# Designing a minibinder against a bacterial UPF0033 domain-containing protein

Target sequence: MGLFSKKTEPAHGAGQSTQAVLPDGTRLVIKQQINCLGDSCPRPQLMTKKALSTAVPGDAFEVLIDNATSMEAIPPMMKDLRSSHLATVRADRCWHVYVRKD

Starting binder sequence: SNNDEDAREFFDELYDLVRRLGRKYGNRRLYRELRRQVDRLYRRTGGDPRRIEREIPEFRREMYERIARRFGNRNAILAVSLVLMRIYEYLEEQ

Folding the sequences together gives this model.
């Protein structure tokens, strides 16, 4: 499911560190929020790969995606990136995908 | 020239990726459709990065519509994504 509204103002890219509470109650420190709202496949996947390629073990990322194809492609990529998919949380107009470098 | 060799090496890598994806998913039709799209890109561009960049919007649309949507499964979506990602990485290296 895709959203017809696209974020057009803040350039997507690195966000500030935050904390997230995953659906299982786990608190996660987010090293970087990666804003991919409005991006077409495969840009969200590429940005996620780039962030994980320079991450140290334990670094976690929150990826904001409103393209369903890209959102679905990220979890199966994680093993080849020596990383883990922790959760995908549906928000109002997007998904929040949580990944962590192993 | 070295540019022609770089283009051939890149497309050799892309063909190898497509073959690996077809084997990984045991899907001869997926392999053939991916190969057909890569063939079309190579024919239209000769491997020239500037021409590839100009072709990317249509190539992405065709890959999504003819392969990801038509097959309608996770493996096809991932395969299309991986091929596109490798092309984007190549363009960034230029």
């Amino acid at each position: 499911m895709g959203l017809f509204s696209k974020k057009t103002e803040p350039a997507h890219g690195a966000g500030q560190s935050t904390q997230a509470v995953l659906p299982d109650g786990t608190r996660l420190v987010i090293k970087q929020q990666i804003n991919c709202l409005g991006d077409s496949c495969p840009r969200p996947q590429l940005m996620t790969k780039k962030a994980l390629s320079t991450a140290v073990p334990g670094d976690a990322f929150e990826v904001l995606i409103d393209n369903a194809t890209s959102m679905e492609a990220i979890p199966p990529m994680m093993k080849d990136l020596r990383s883990s998919h922790l959760a995908t949380v549906r928000a109002d107009r997007c998904w929040h995908v949580y990944v962590r470098k192993d | 020239s070295n540019n022609d060799e770089d283009a051939r090496e890149f497309f050799d890598e892309l063909y190898d990726l497509v073959r690996r994806l077809g084997r990984k998913y045991g899907n001869r039709r997926l392999y053939r459709e991916l190969r057909r799209q890569v063939d079309r890109l190579y024919r239209r561009t000769g491997g020239d990065p500037r021409r590839i960049e100009r072709e990317i919007p249509e190539f992405r649309r065709e890959m999504y519509e003819r392969i990801a949507r038509r097959f309608g499964n996770r493996n096809a979506i991932l395969a299309v994504s991986l091929v596109l990602m490798r092309i984007y990485e190549y363009l960034e290296e230029q």

Every structure and outcome here is a computational prediction, unconfirmed by experiment.

## Trial 1: R60I

Would the binder swap R60I improve predicted binding over the baseline, which for now is the starting design?

No, it is a setback. In helix 3 of the binder, R60 only grazes the target loop of S40, C41 and P42, and isoleucine makes no lasting contact at all. Even this light touch seems useful, perhaps because a long, polar side chain can reach the loop's exposed polar groups. R60 stays.

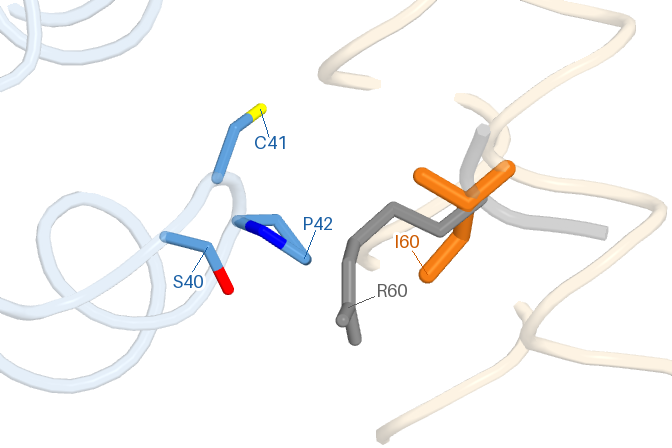
R60I beside target S40, C41 and P42, with the old side chain in gray, the new one in orange and target residues in blue. Throughout, dashed lines are the polar contacts of just the one model drawn; the text counts only contacts that most of the models share.

## Trial 2: Y64N, L78K and M85H

Are Y64N, L78K and M85H together a predicted upgrade over the baseline?

No, they are a large downgrade. In the baseline, binder Y64 rests on target T69, binder L78 on target P76, and binder M85 among target P42, Q45, L46, K49 and M77. The variant cannot be placed reliably on the target, so its contacts are unknown. Making these packing residues polar or charged plausibly spoils the fit, but no single swap can be blamed.

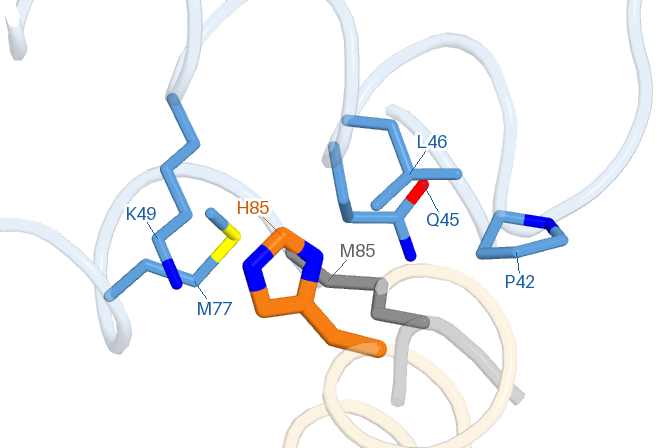
M85H with target P42, Q45, L46, K49 and M77.

## Trial 3: R60Q, R74A and I77R

Are R60Q, R74A and I77R expected to give the target a stronger partner than the baseline?

No, a much weaker one is predicted. Binder I77 only brushes the target, whereas R77 packs against target T69 and E72 and forms a salt bridge with the latter. However, R74A removes packing against target P76, binder Q60 merely skims target C41, and binder Y64 leaves target T69. A new salt bridge does not guarantee a better design when other contacts disappear.

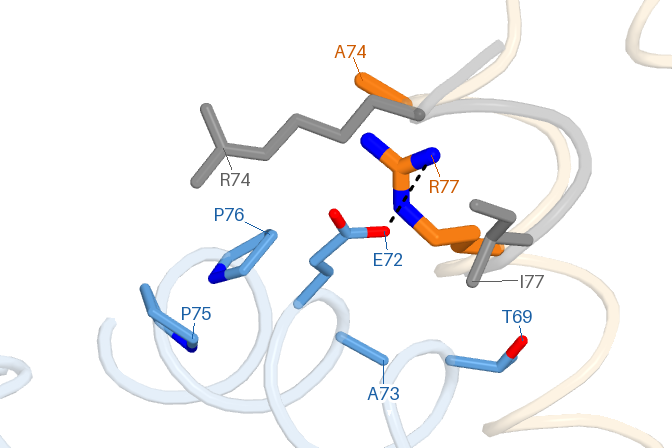
I77R and R74A with target T69, E72, A73, P75 and P76.

## Trial 4: R60K, L84F and M85V

Is the combination of R60K, L84F and M85V predicted to improve, impair or maintain binding?

It likely impairs binding. Binder K60 gains a hydrogen bond to the backbone of target C41, and F84 keeps leucine's contact with target P42. Binder V85, though, reaches only target Q45 out of the broad patch that methionine covers. Elsewhere, binder L78, L82 and E89 gain packing while Y64 loses it. The short valine may be the main cost, although it is not tested alone.

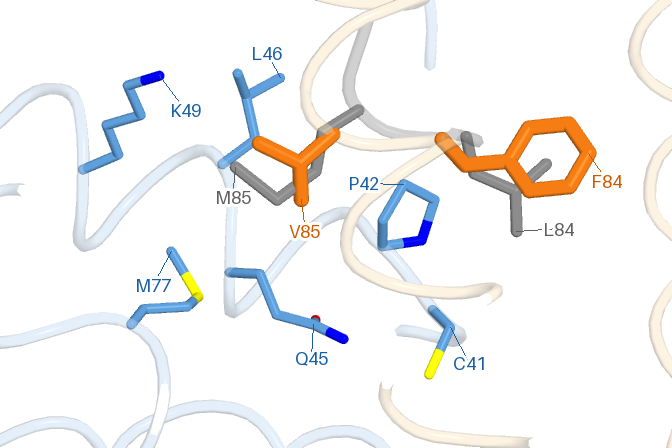
M85V and L84F with target C41, P42, Q45, L46, K49 and M77.

## Trial 5: M85Y

Is the M85Y variant predicted to bind the target more tightly than the baseline does?

No, far less tightly. Methionine, in binder helix 4, nestles among target P42, Q45, L46, K49 and M77, but with tyrosine no dependable binding arrangement emerges. This swap stands alone, so it shows how sensitive the position is. The site probably suits a flexible, nonpolar chain better than a rigid ring with a polar tip.

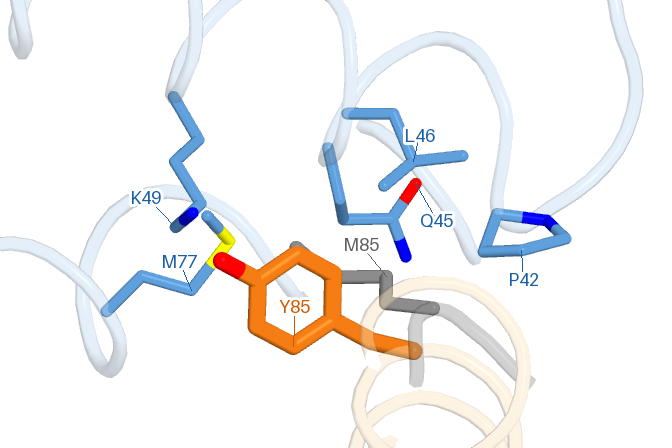
M85Y with target P42, Q45, L46, K49 and M77.

## Trial 6: S81I

Would replacing the baseline with the S81I variant improve predicted binding?

Yes, it is an improvement. Serine in binder helix 4 forms a hydrogen bond with target Q45, while isoleucine packs against target C41, P42 and Q45. Binder R60 also gains hydrogen bonds to target S40 and the C41 backbone. Covering this partly nonpolar patch and engaging the loop appear to outweigh the lost packing of binder Y64 on target T69 and binder Y88 on target L46. S81I joins the baseline.

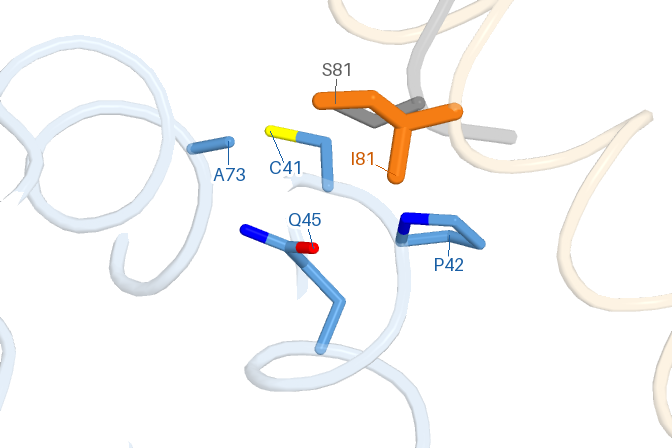
S81I with target C41, P42, Q45 and A73.

## Trial 7: I52M

Is I52M an upgrade over the new baseline for predicted binding?

No, it is a sideways move. Neither isoleucine nor methionine at this position in binder helix 3 keeps in contact with the target, so trading one nonpolar side chain for another probably leaves the interface alone. The baseline keeps I52.

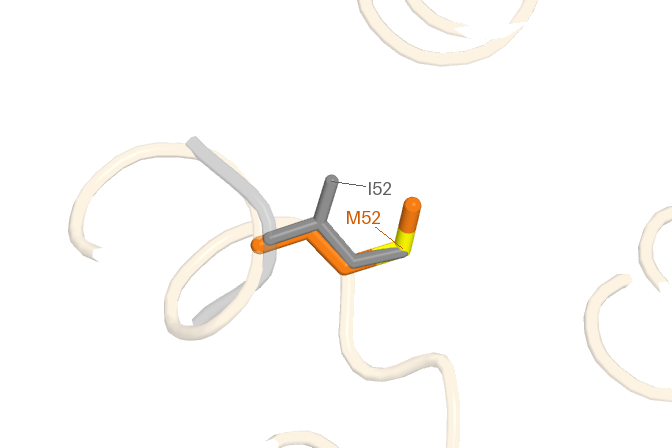
I52M, with the old binder laid onto the new pose and no target residue close enough to draw.

## Trial 8: Y90F

Is Y90F expected to give the target a stronger partner than the baseline?

No, an equivalent one is predicted. Binder position 90 lies on helix 4, which supplies most of the interface, yet neither ring engages the target. The tyrosine hydroxyl seems to matter little here, and the swap is not kept.

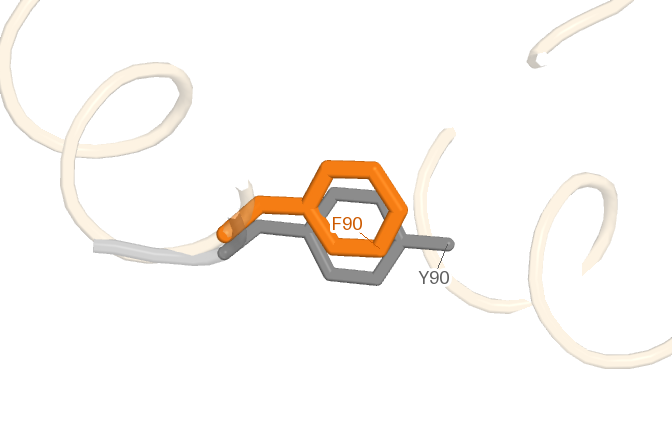
Y90F, with no target residue close enough to draw.

## Trial 9: E92L

Is E92L predicted to improve, impair or maintain binding?

It likely impairs binding. Near the end of binder helix 4, E92 forms a salt bridge with target K50. Leucine gives that up and leans on target F4 instead. The new nonpolar contact apparently does not repay the loss of the charge pair.

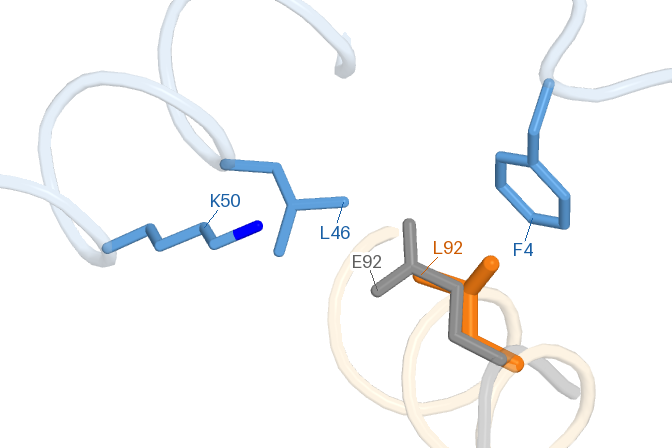
E92L with target F4, L46 and K50.

## Trial 10: R60V, I81K and Y88F

Is a variant with R60V, I81K and Y88F predicted to bind more tightly than the baseline?

No, far less tightly, and its position on the target is uncertain. Valine's side chain cannot supply binder R60's hydrogen bonds to target S40 and C41. Lysine puts a charge where binder I81 lies against target C41, P42 and Q45. Y88F looks milder, preserving a ring where tyrosine meets target P42, but the effects cannot be separated.

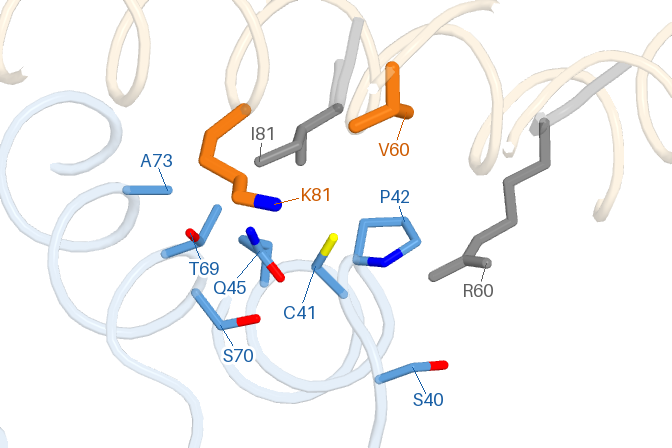
I81K and R60V with target S40, C41, P42, Q45, T69, S70 and A73.

## Trial 11: E92V

Would moving from the baseline to E92V improve predicted binding?

No, it is a setback. Valine loses the salt bridge to target K50 and finds no stable contact of its own. Binder Y88 regains target L46, while binder I81 slips off target P42. Since leucine and valine both fall short at position 92, the negative charge is probably what counts.

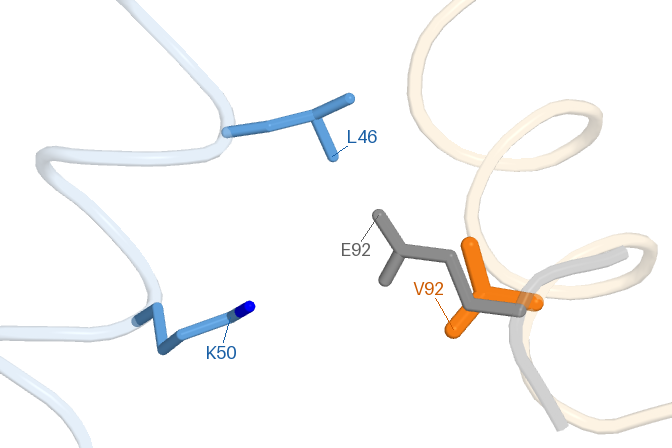
E92V with target L46 and K50.

## Trial 12: D12G, R20E and L82Y

Are D12G, R20E and L82Y together a predicted upgrade over the baseline?

Yes, they are an upgrade. Binder L82 in helix 4 has no lasting target contact, but tyrosine packs against target M77 and forms a hydrogen bond with target D80. A ring tipped with a hydroxyl suits such neighboring nonpolar and acidic groups. Binder R74 and L78 gain packing on target P76 and A73 respectively, while binder I81 loses target P42 and binder M85 loses target K49.

Binder positions 12 and 20, in helix 1, hold no contact before or after. L82Y is thus the likeliest contributor, though it is not isolated. All three swaps join the baseline.

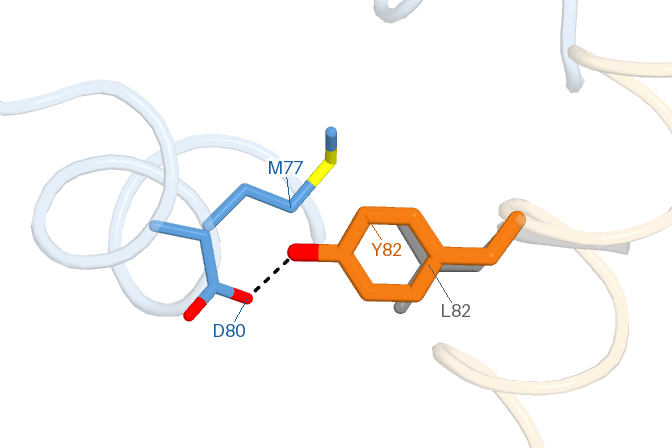
L82Y with target M77 and D80.

## Trial 13: I81S, Y82R and R86K

Are I81S, Y82R and R86K expected to give the target a stronger partner than the updated baseline?

No, a much weaker one is predicted. Binder S81 trades packing on target C41 and Q45 for a hydrogen bond to Q45. Binder R82 forms a salt bridge with target D80 but no longer covers target M77, and binder position 86 stays unengaged. Binder R60 also loses target S40, and binder M85 loses target M77. Together, the changes suggest that polar links cannot replace packing in this region.

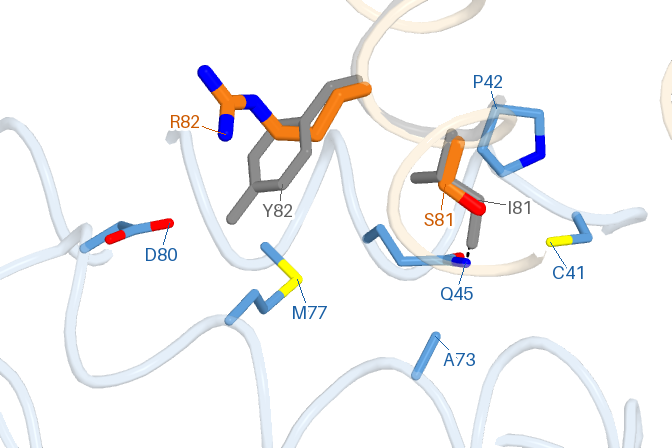
I81S and Y82R with target C41, P42, Q45, A73, M77 and D80.

## Trial 14: I56V

Is I56V predicted to improve, impair or maintain binding?

It likely maintains binding. The swap trims a side chain in binder helix 3 that has no persistent target contact in either form. Binder Y88 picks up packing against target R43 without a clear benefit, and the baseline keeps I56.

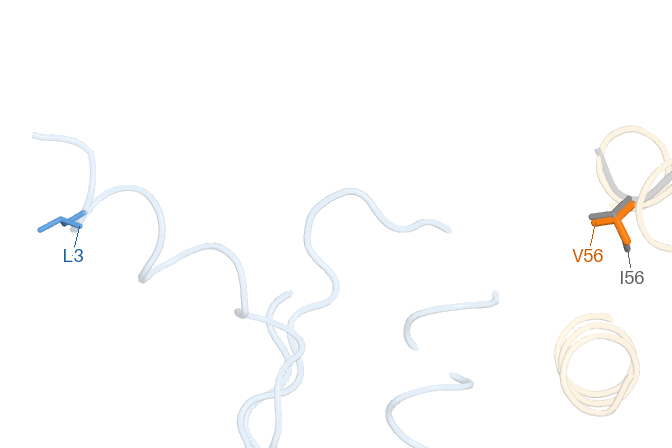
I56V with target L3.

## Trial 15: K24R

Is the K24R variant predicted to bind more tightly than the baseline does?

No, about as tightly. From binder helix 1, lysine and arginine each form a salt bridge with target D80, so either positive side chain seems to serve. Binder L78 and I81 gain contact with target M77, and binder M85 with target K49, to no evident advantage. K24 stays.

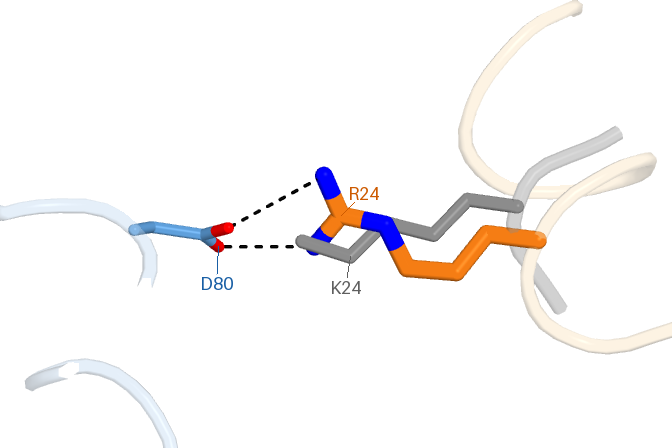
K24R with target D80.

## Trial 16: R60L

Would exchanging the baseline for the R60L variant improve predicted binding?

No, it is a large setback. Binder R60 donates hydrogen bonds to target S40 and the backbone of C41, whereas leucine's side chain cannot and makes no sustained contact. The penalty exceeds that of R60I in trial 1, plausibly because arginine now grips a loop that it only grazes in the starting design.

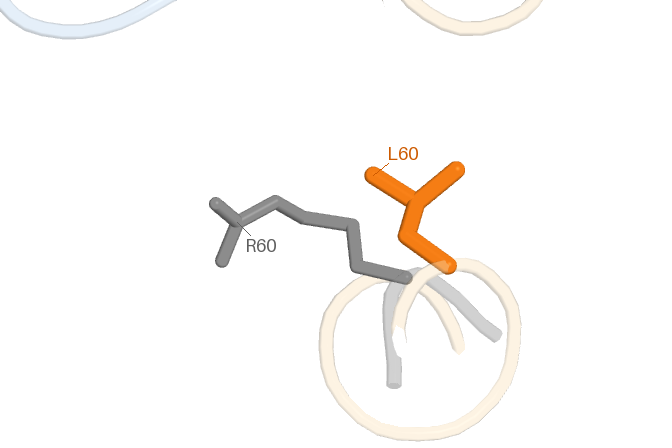
R60L, with the old binder laid onto the new pose and no target residue near enough to draw.

## Trial 17: E53Q, R74Q and M85Y

Are E53Q, R74Q and M85Y an upgrade over the baseline for predicted binding?

No, they are a large downgrade, with no trustworthy model of the complex. In the baseline, binder E53 has no regular target contact, binder R74 rests on target P76, and binder M85 fits against target Q45, L46 and M77. M85Y is the leading suspect given its effect alone in trial 5, although the other swaps may contribute.

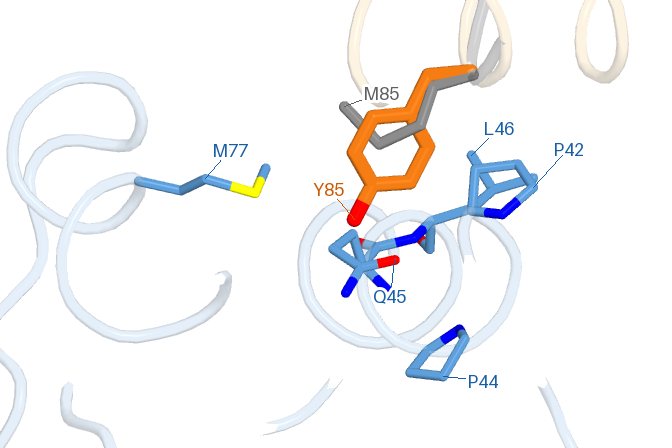
M85Y, with the variant laid onto the earlier design's pose, beside target P42, P44, Q45, L46 and M77.

## Trial 18: L78W, L84Y and E89H

Are L78W, L84Y and E89H together predicted to improve, impair or maintain binding?

They likely impair it severely, and the new contacts cannot be assigned with confidence. Bulky rings may crowd the places where binder L78 meets target A73 and P76 and binder L84 meets target P42. Histidine also removes the negative charge of binder E89, which pairs with target K49 while resting on target L46. Any of these could be responsible.

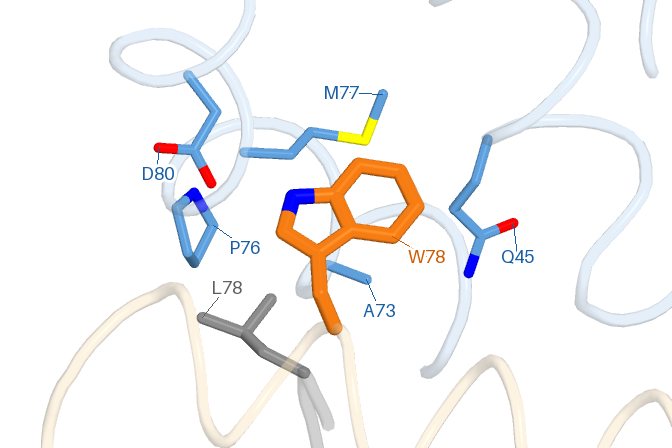
L78W with target Q45, A73, P76, M77 and D80.

## The resulting design

The best design comes from trial 12 and carries D12G, R20E, S81I and L82Y. Its predicted binding is far better than that of the start, and its interface is modelled with confidence.

Final binder sequence: SNNDEDAREFFGELYDLVRELGRKYGNRRLYRELRRQVDRLYRRTGGDPRRIEREIPEFRREMYERIARRFGNRNAILAVIYVLMRIYEYLEEQ

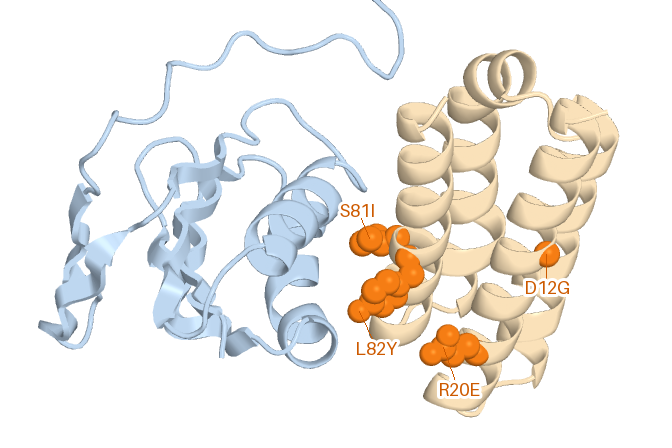
The whole final complex, with the target in pale blue, the binder in pale orange and side chains that differ from the start as orange spheres.

## What this target wants from a binder

The predictions favor a largely nonpolar face on binder helix 4. At its center are isoleucine at 81, against target C41 and Q45, and flexible methionine at 85, against target Q45, L46 and M77. Tyrosine at 82 appears to extend this face to target M77 and D80. Binder R74 and L78 cover target P76, and binder L84 and Y88 cover target P42, though none of these is tested alone.

Around that face, the predictions favor matched polar partners: binder arginine at 60 for the target's S40 and C41 loop, and binder glutamate at 92 for target K50. The best design also pairs binder E89 with target K49, and either lysine or arginine at binder position 24 suits target D80.

They disfavor nonpolar replacements at binder positions 60 and 92, and tyrosine at 85. Less certainly, since the evidence comes from combined swaps, they argue against valine or histidine at 85, positive charges at 78, 81 or 82, and bulky rings at 78 and 84. Conservative swaps away from the interface make little predicted difference.